# Mutating a minibinder against PhoU

The target is the phosphate-specific transport system accessory protein PhoU, from Bacillota: MVISINGEKEKDRASAALLKMGEAAKETLQLSVQALRNQDAELARKVIEQDDVIDNYQIVIEEEVSRLAAYEPATSMEYKRQIAMVKIASDLERVGDYASNIASVVLKIKKDPLIKPLIHIPQLAALAIQMLTAALKAFIEWNSDLAEAVCKRDDEADDLYELISEELVTIVGSGVSQKEVNQAIWLLQVAEWLERAADHATNIGEETVHIITGKRIKY

The starting design is a 63-residue minibinder: SKLESYFRKFERLMEAILRYDPEGFGGTYSDADIAAALQKLKDHGKEESFAFSEDELRAFVNQ

This is the structural model for those sequences.
């Protein structure tokens, strides 16, 4: 669990901000895909506006870590935990960026019908969110087994990404209009951003494993 | 890399477009024309992730 001088989880401002940042990043990603699936331009604009909230949490975490890490030896576990929170915040900021990018695709598609009901893109999003949730839990609880389990799920994300790509190739190969060609390209980018979000969850897991065990395992 | 993975998928999508919607790009393309177009896209895509407008795709195919 959280190990602090005071033994109080609420007194660790950086950890609290990281948890809030994680919830914001996951929610924003979920809403971006909801906006895409429903072609909800108003929700898409809200998602883009929320990116500033995620960025602000990153600033708070960086400031708190700089202040607290100055009082810790570089070899201490608390120093390493503090530095890891900065790295994890960077991963979460990227997830927020991807959510904004997905929301921008909603605005580019406008009212044009989706070329297919979205099935696997929402599944990839749900997987990325599950992986982010588990990765953050593993870091907070210092659970290297959970962190490693998250990293191994990257194969599931890769498989869904490949499946989405094959679906788009099949749709285009059946004959499409130029608007539908553009949409297929944009939806491939959406799938890539969701796979990158899952990859950032594995980065969090890898950092957690490295801190706990001293080993760097790449997945 | 993630960029390379994206580009491989993008290249496959573009190949499908060129084979099944040739009228949007000026007519029917031989296997050699498709290979040449994909090589131009591959050379361009090594620099960064990108999306192409309709005009950009047409320019790569018809160079």
């Amino acid at each position: 669990m959280v190990i602090s001088i005071n033994g109080e989880k609420e007194k660790d401002r950086a950890s609290a901000a990281l948890l809030k940042m994680g919830e914001a990043a996951k929610e924003t990603l979920q809403l971006s895909v909801q906006a895409l699936r429903n072609q909800d331009a108003e929700l898409a604009r809200k998602v883009i506006e929320q990116d500033d909230v995620i960025d602000n949490y990153q600033i708070v975490i960086e400031e708190e870590v700089s202040r607290l890490a100055a009082y810790e030896p570089a070899t201490s576990m608390e120093y390493k935990r503090q530095i890891a929170m900065v790295k994890i915040a960077s991963d979460l900021e990227r997830v927020g960026d991807y959510a904004s990018n997905i929301a921008s695709v909603v605005l580019k598609i406008k009212k044009d019908p989706l070329i297919k009901p979205l099935i696997h893109i929402p599944q990839l999003a749900a997987l990325a969110i599950q992986m982010l949730t588990a990765a953050l839990k593993a870091f907070i609880e210092w659970n290297s087994d959970l962190a490693e389990a998250v990293c191994k799920r990257d194969d599931e994300a890769d498989d869904l990404y490949e499946l989405i790509s094959e679906e788009l190739v099949t749709i285009v190969g059946s004959g499409v209009s130029q608007k539908e060609v553009n949409q297929a390209i944009w939806l491939l980018q959406v799938a890539e951003w969701l796979e990158r979000a899952a990859d950032h969850a594995t980065n969090i897991g890898e950092e957690t494993v490295h801190i706990i065990t001293g080993k760097r395992i790449k997945y | 890399s993630k960029l390379e993975s994206y580009f491989r998928k993008f290249e496959r999508l573009m190949e499908a477009i060129l084979r099944y919607d040739p009228e949007g790009f000026g007519g029917t393309y031989s296997d050699a024309d498709i290979a040449a177009a994909l090589q131009k896209l591959k050379d361009h895509g090594k620099e960064e992730s990108f999306a192409f407008s309709e005009d950009e795709l047409r320019a790569f195919v018809n160079q």

The site is mostly helical. Its hydrophobic patch, including Val172, Val181, Ile185 and Leu188, meets Leu13 and Ile17 of the binder's first helix. Beside it lie the target's acidic Glu162, Glu195 and Asp199, which form salt bridges with the binder's basic residues Lys2, Lys9 and Arg12. Every structure and binding outcome here comes from computation, not experiment.

## Candidate 1: alanine 51 to glycine

Changing alanine 51 to glycine in the binder's third helix ranks worse than the starting design, which remains the incumbent. Ala51 only grazes the target's Gln189, and the variant cannot be placed reliably on the target. Glycine's flexibility may weaken the helix, but that is an inference.

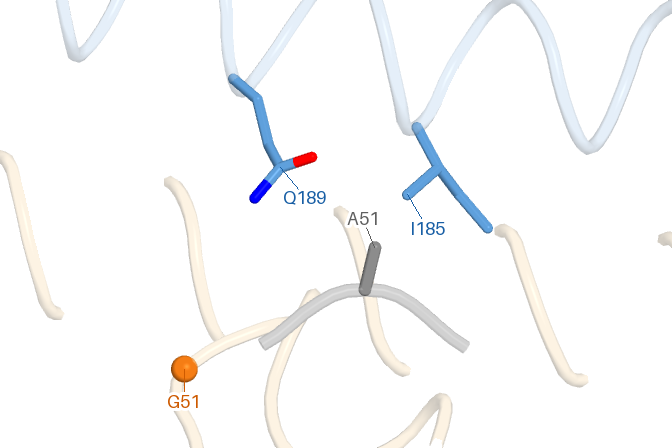
Alanine 51 to glycine, overlaid on the earlier design's pose, with the old side chain gray, the new residue orange and target residues Ile185 and Gln189 blue. Throughout, dashed lines are the polar contacts of just the one model drawn; some don't hold up in repeat predictions, and the text doesn't count them.

## Candidate 2: aspartate 21 to asparagine

With aspartate 21 changed to asparagine, predicted binding is far stronger, and this candidate becomes the incumbent. Asp21, in the loop after the first helix, makes only marginal contact with the target's Val176, Gln178 and Val181. Asn21 packs against Val181 and hydrogen-bonds to the target backbone at Val172 and Val176. Binder Tyr6 also gains contacts with target Tyr161 and Glu195. Holding a carboxylate beside nonpolar side chains is costly, so losing the charge may matter more than gaining the hydrogen bonds.

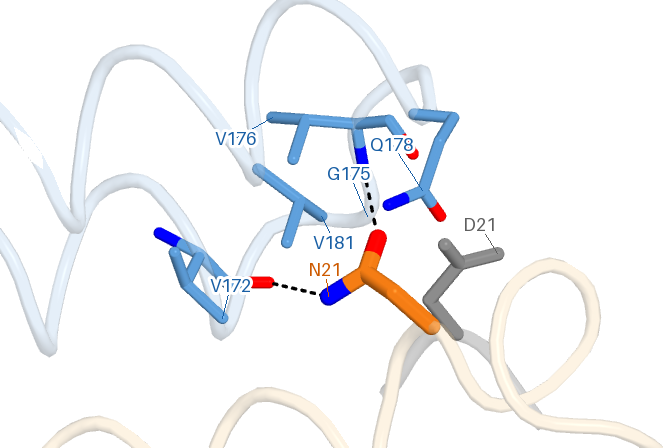
Aspartate 21 to asparagine, with target residues Val172, Val176, Gln178 and Val181.

## Candidate 3: glycine 24 to alanine

Glycine 24 to alanine ranks higher and is carried forward. The loop glycine just brushes the target's Gln178, whereas alanine rests against Val181. The added methyl group probably covers more of the hydrophobic patch and may steady the loop, although binder Ala16 loses its packing with target Val172.

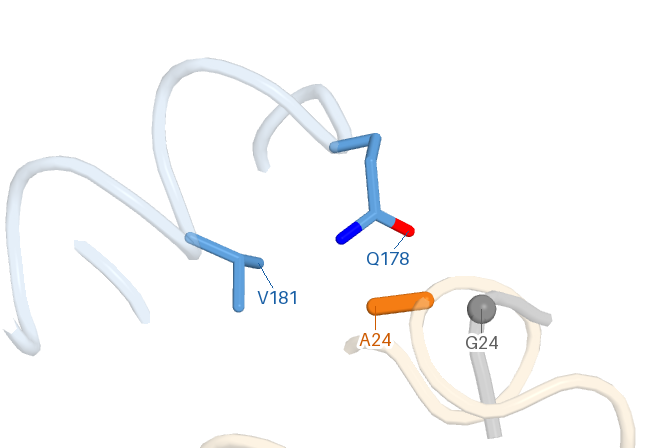
Glycine 24 to alanine, beside target residues Gln178 and Val181.

## Candidate 4: glutamate 54 to proline

Mutating glutamate 54 to proline in the fourth helix outperforms the incumbent in silico, so the mutation stays. A hydrogen bond to the target's Asn182 gives way to packing against Asn182, Ile185 and Trp186. Binder Ala24 also engages target Gln178, and binder Phe25 settles on Val181. A compact nonpolar ring seems to suit this largely hydrophobic surface better than a flexible acid.

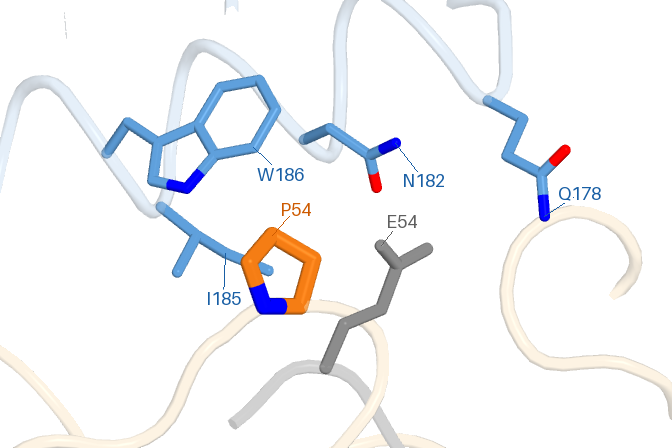
Glutamate 54 to proline, with target residues Gln178, Asn182, Ile185 and Trp186.

## Candidate 5: asparagine 21 to serine

The predicted effect of asparagine 21 to serine is about neutral, and the incumbent keeps Asn21. Serine preserves the hydrogen bonds to the target backbone at Val172 and Val176 but gives up packing on Val181, while binder Lys9, Phe10 and Ala16 gain contacts. A smaller uncharged residue appears sufficient here.

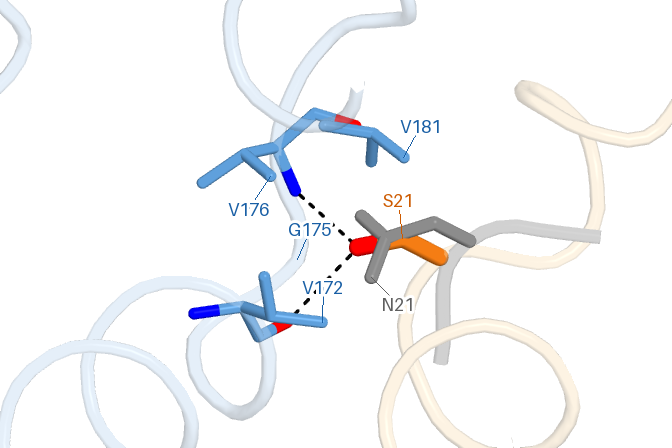
Asparagine 21 to serine, near target residues Val172, Gly175, Val176 and Val181.

## Candidate 6: phenylalanine 52 to methionine

Phenylalanine 52 to methionine ranks better and becomes the incumbent. Either loop residue hydrogen-bonds through its backbone to the target's Gln189, so the local contacts do not explain the gain. Elsewhere, binder Glu47 forms a salt bridge with target Arg196 while approaching the like-charged Glu192. The benefit could be indirect, through a shift of the third helix.

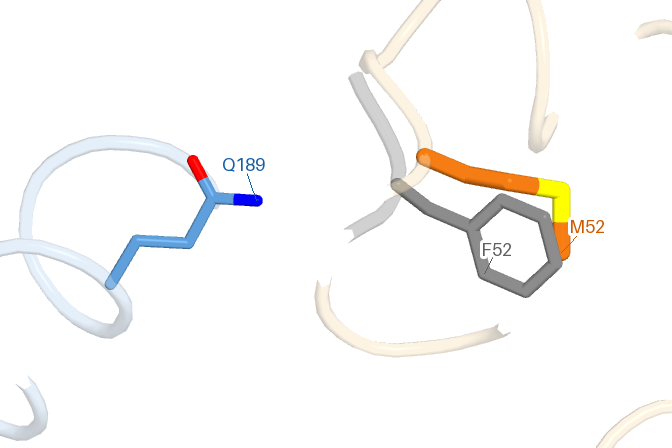
Phenylalanine 52 to methionine, with target residue Gln189.

## Candidate 7: asparagine 21 to phenylalanine, arginine 58 to histidine

Together, asparagine 21 to phenylalanine and arginine 58 to histidine make predicted binding far weaker, and neither is kept. Phe21 lies against the target's Val176, Ser177, Gln178 and Val181 without the earlier hydrogen bonds, and binder Leu13, Ala24 and Phe25 each lose packing. In the fourth helix, His58 drops arginine's contact with target Gln178 and its hydrogen bond to Asn182. The bulky phenyl ring may displace the loop, but the two mutations' effects cannot be separated.

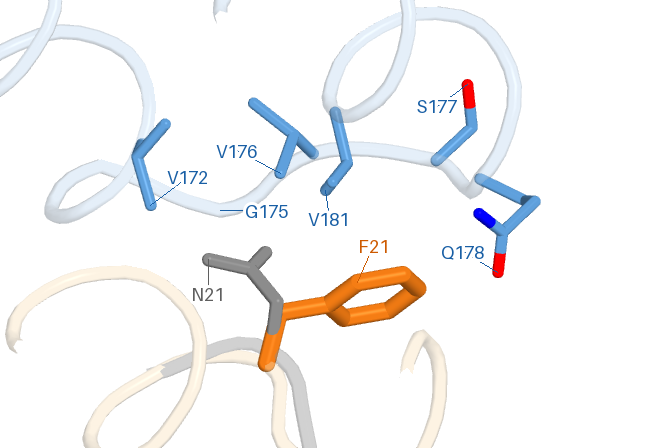
Asparagine 21 to phenylalanine, with target residues Val172, Val176, Ser177, Gln178 and Val181.

## Candidate 8: tyrosine 6 to asparagine

Tyrosine 6 to asparagine, in the first helix, ranks about level with the incumbent and is set aside. Asparagine retains contact with the target's Tyr161 and Glu192 and the hydrogen bond to Glu195. It loses packing against Glu195 and Arg196 but adds a hydrogen bond to Glu192, which may compensate for the missing ring.

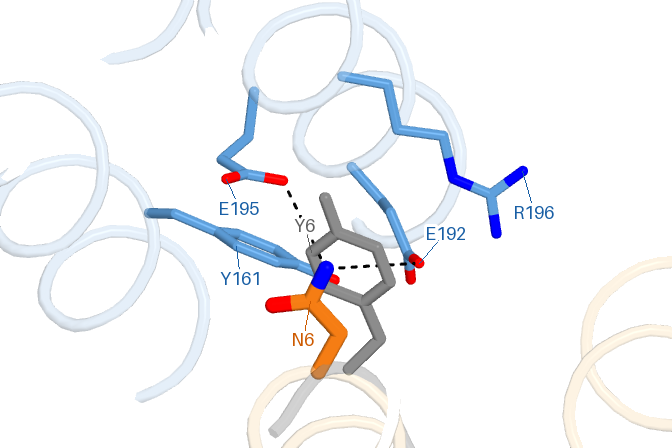
Tyrosine 6 to asparagine, among target residues Tyr161, Glu192, Glu195 and Arg196.

## Candidate 9: leucine 3 to glutamine

Predicted binding hardly changes with leucine 3 to glutamine, so the incumbent stands. Leu3, early in the first helix, only skims the target's Arg196, and glutamine finds no lasting partner. Binder Phe10 gains packing on target Leu188, but position 3 itself seems peripheral.

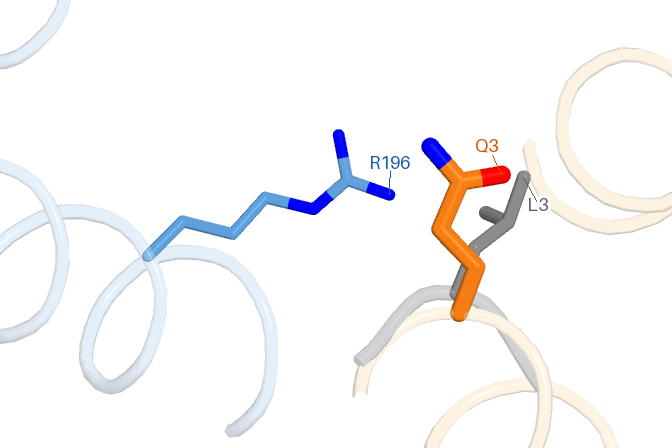
Leucine 3 to glutamine, near target residue Arg196.

## Candidate 10: phenylalanine 25 to valine

Phenylalanine 25 to valine underperforms in silico by a large margin and is dropped. The aromatic ring reaches from its loop to the target's Val181 and Ile185, while valine makes no stable contact, probably because it is too short. Binder Met14 picks up Ile185, but binder Glu47 and Phe50 lose their respective bonds to target Arg196 and Gln189, suggesting a disturbance beyond the loop.

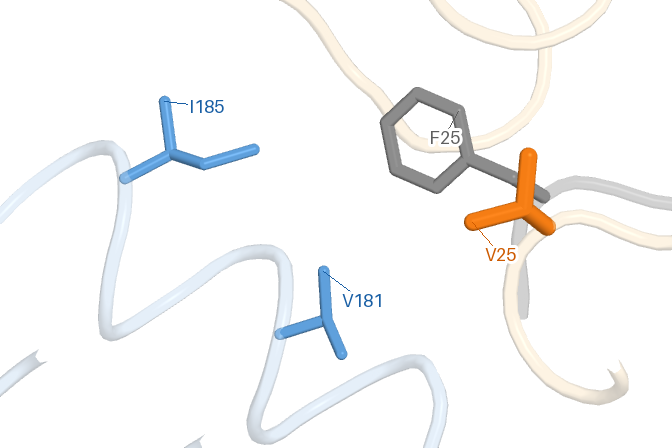
Phenylalanine 25 to valine, with target residues Val181 and Ile185.

## Candidate 11: phenylalanine 10 to tyrosine

The predicted effect of phenylalanine 10 to tyrosine is negative, leaving the incumbent in place. Phe10, in the first helix, scarcely reaches the target's Leu188. Tyrosine packs against Leu188, Gln189 and Glu192 and hydrogen-bonds to Glu192. However, binder Glu47 loses its salt bridge to Arg196, and binder Phe50 its backbone hydrogen bond to Gln189. Accommodating the hydroxyl may cost the third helix more than it gains locally.

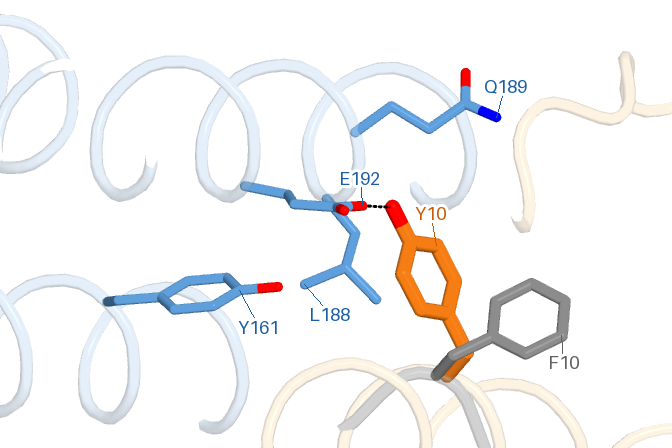
Phenylalanine 10 to tyrosine, with target residues Tyr161, Leu188, Gln189 and Glu192.

## Candidate 12: proline 54 to isoleucine, arginine 58 to histidine

Combining proline 54 to isoleucine with arginine 58 to histidine ranks lower, and both are discarded. Isoleucine covers the same target residues as proline: Asn182, Ile185 and Trp186. Histidine keeps only a faint touch where arginine packs on target Gln178 and hydrogen-bonds to Asn182. The contacts point toward position 58, although losing proline's rigidity could also contribute.

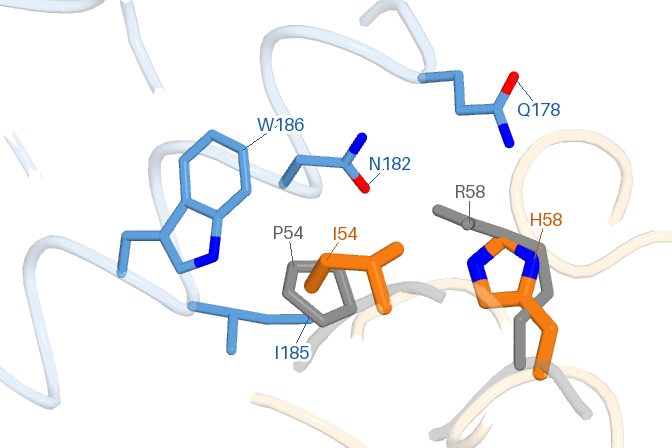
Proline 54 to isoleucine and arginine 58 to histidine, with target residues Gln178, Asn182, Ile185 and Trp186.

## Candidate 13: alanine 16 to methionine

Alanine 16 to methionine ranks about the same and is not adopted. This first-helix alanine lightly touches the target's Val169 and Val172, whereas methionine packs on Val169. Binder Arg12 also meets Val169 but loses its salt bridge to Glu162, so gains and losses may cancel.

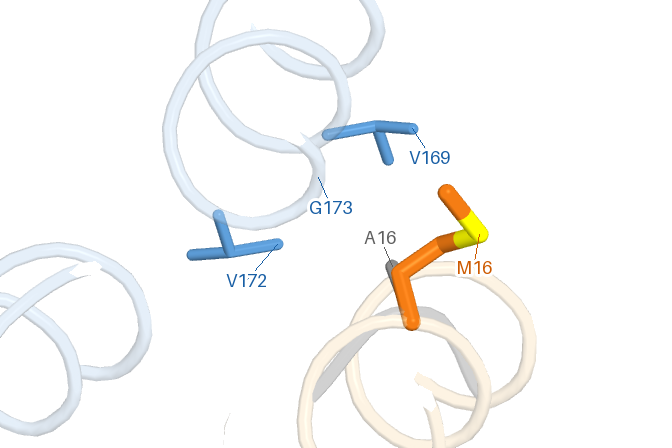
Alanine 16 to methionine, beside target residues Val169, Val172 and Gly173.

## Candidate 14: lysine 9 to glutamine

Changing lysine 9 to glutamine in the first helix leaves predicted binding essentially unchanged, and Lys9 stays. Glutamine still packs against the target's Tyr161 and Ser165 and adds a hydrogen bond to Ser165. Target Glu162 loses its salt bridges with binder Lys9 and Arg12, which suggests that those charge pairs are replaceable.

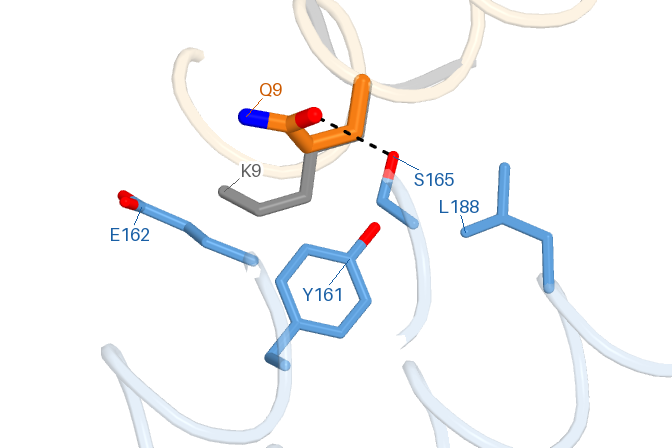
Lysine 9 to glutamine, with target residues Tyr161, Glu162, Ser165 and Leu188.

## Candidate 15: tyrosine 6 to arginine, phenylalanine 50 to methionine

The pairing of tyrosine 6 to arginine with phenylalanine 50 to methionine ranks higher and becomes the incumbent. Where tyrosine hydrogen-bonds to the target's Glu195, Arg6 forms salt bridges with Glu195 and Asp199, still packing on Tyr161 and the like-charged Arg196. In the third helix, Met50 keeps the backbone hydrogen bond to target Gln189 but loses packing on Glu192. A positive charge plausibly suits this acidic area, though neither mutation is tested alone.

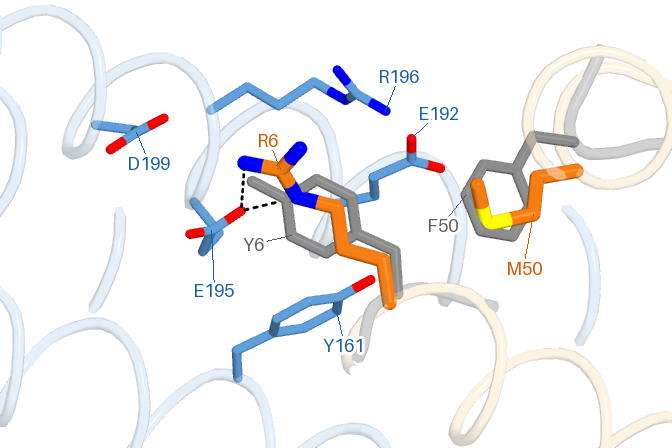
Tyrosine 6 to arginine and phenylalanine 50 to methionine, with target residues Tyr161, Glu192, Glu195, Arg196 and Asp199.

## Candidate 16: isoleucine 17 to valine

Isoleucine 17 to valine roughly matches the incumbent in silico and does not replace it. The shorter first-helix side chain holds the target's Val172 and Val181 but no longer reaches Ile185. Binder Ala24 and Phe25 also lose some packing. The remaining hydrophobic cover is apparently enough.

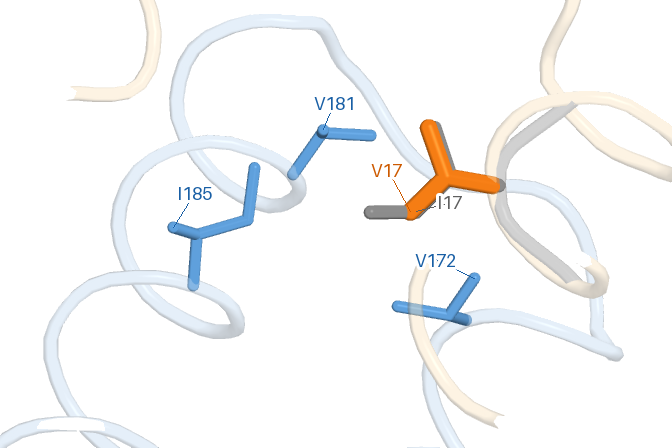
Isoleucine 17 to valine, with target residues Val172, Val181 and Ile185.

## Candidate 17: phenylalanine 10 to tyrosine

On the incumbent carrying Arg6 and Met50, phenylalanine 10 to tyrosine has a roughly neutral predicted effect and is not kept. A glancing contact with the target's Leu188 becomes packing on Leu188 and Gln189, plus a hydrogen bond to Glu192. Unlike in candidate 11, no contacts are lost elsewhere, perhaps because the new residues at positions 6 and 50 leave room for the hydroxyl.

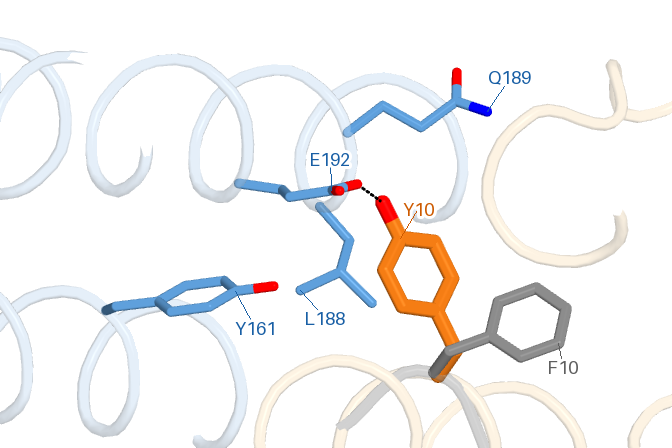
Phenylalanine 10 to tyrosine, near target residues Tyr161, Leu188, Gln189 and Glu192.

## Candidate 18: asparagine 21 to alanine

Asparagine 21 to alanine ranks about equal, so Asn21 remains. Alanine loses the hydrogen bonds to the target backbone and only grazes Val176 and Val181, while binder Ala16 regains packing on Val172. Those hydrogen bonds therefore look dispensable, and the large gain in candidate 2 more likely comes from removing aspartate's charge.

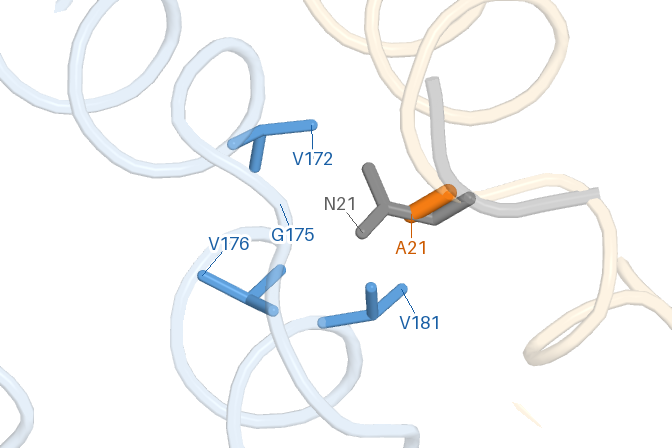
Asparagine 21 to alanine, with target residues Val172, Gly175, Val176 and Val181.

## The final incumbent

The best design overall is candidate 15: SKLESRFRKFERLMEAILRYNPEAFGGTYSDADIAAALQKLKDHGKEESMAMSPDELRAFVNQ

It ranks far better than the start, and its interface is predicted with confidence. It carries tyrosine 6 to arginine, aspartate 21 to asparagine, glycine 24 to alanine, phenylalanine 50 to methionine, phenylalanine 52 to methionine and glutamate 54 to proline.

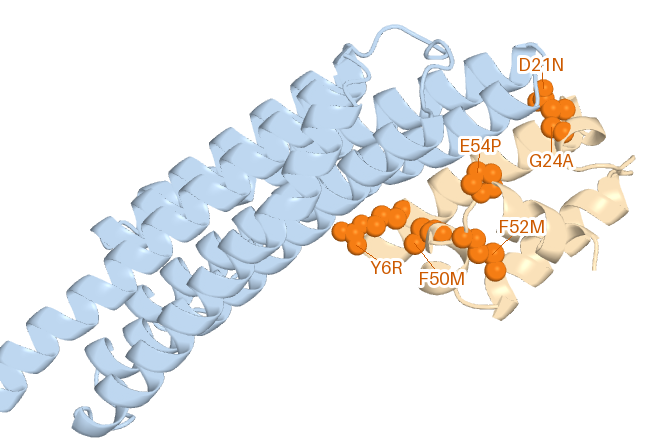
The final complex, with the target pale blue, the binder pale orange and the side chains that differ from the start as orange spheres.

## What PhoU wants from a binder

The predictions favor nonpolar cover over the target's Val172, Val181, Ile185 and Leu188. Binder Leu13, never varied, spans this patch, and position 17 accepts isoleucine or valine. Around them, the preferred residues are alanine at 24, a large hydrophobic side chain like phenylalanine at 25, and proline at 54. Binder position 21 does best small and uncharged, with asparagine, serine and alanine ranking alike.

Toward the target's acidic residues, the top design presents Lys2, Arg6, Lys9 and Arg12, although the salt bridges to Glu162 appear optional and Arg6 is favored only as tested, together with Met50. The binder backbone at 50 and 52 engages target Gln189, with methionine preferred to phenylalanine at 52. Added side-chain contacts at binder positions 10 and 16 bring no predicted gain.

The predictions disfavor a binder with aspartate at 21, valine at 25 or glycine at 51, and tyrosine at 10 is neutral at best. Phenylalanine at 21, isoleucine at 54 and histidine at 58 appear only in lower-ranking pairs, so the safer modelled choice is a small neutral residue at 21 with Pro54 and Arg58 retained.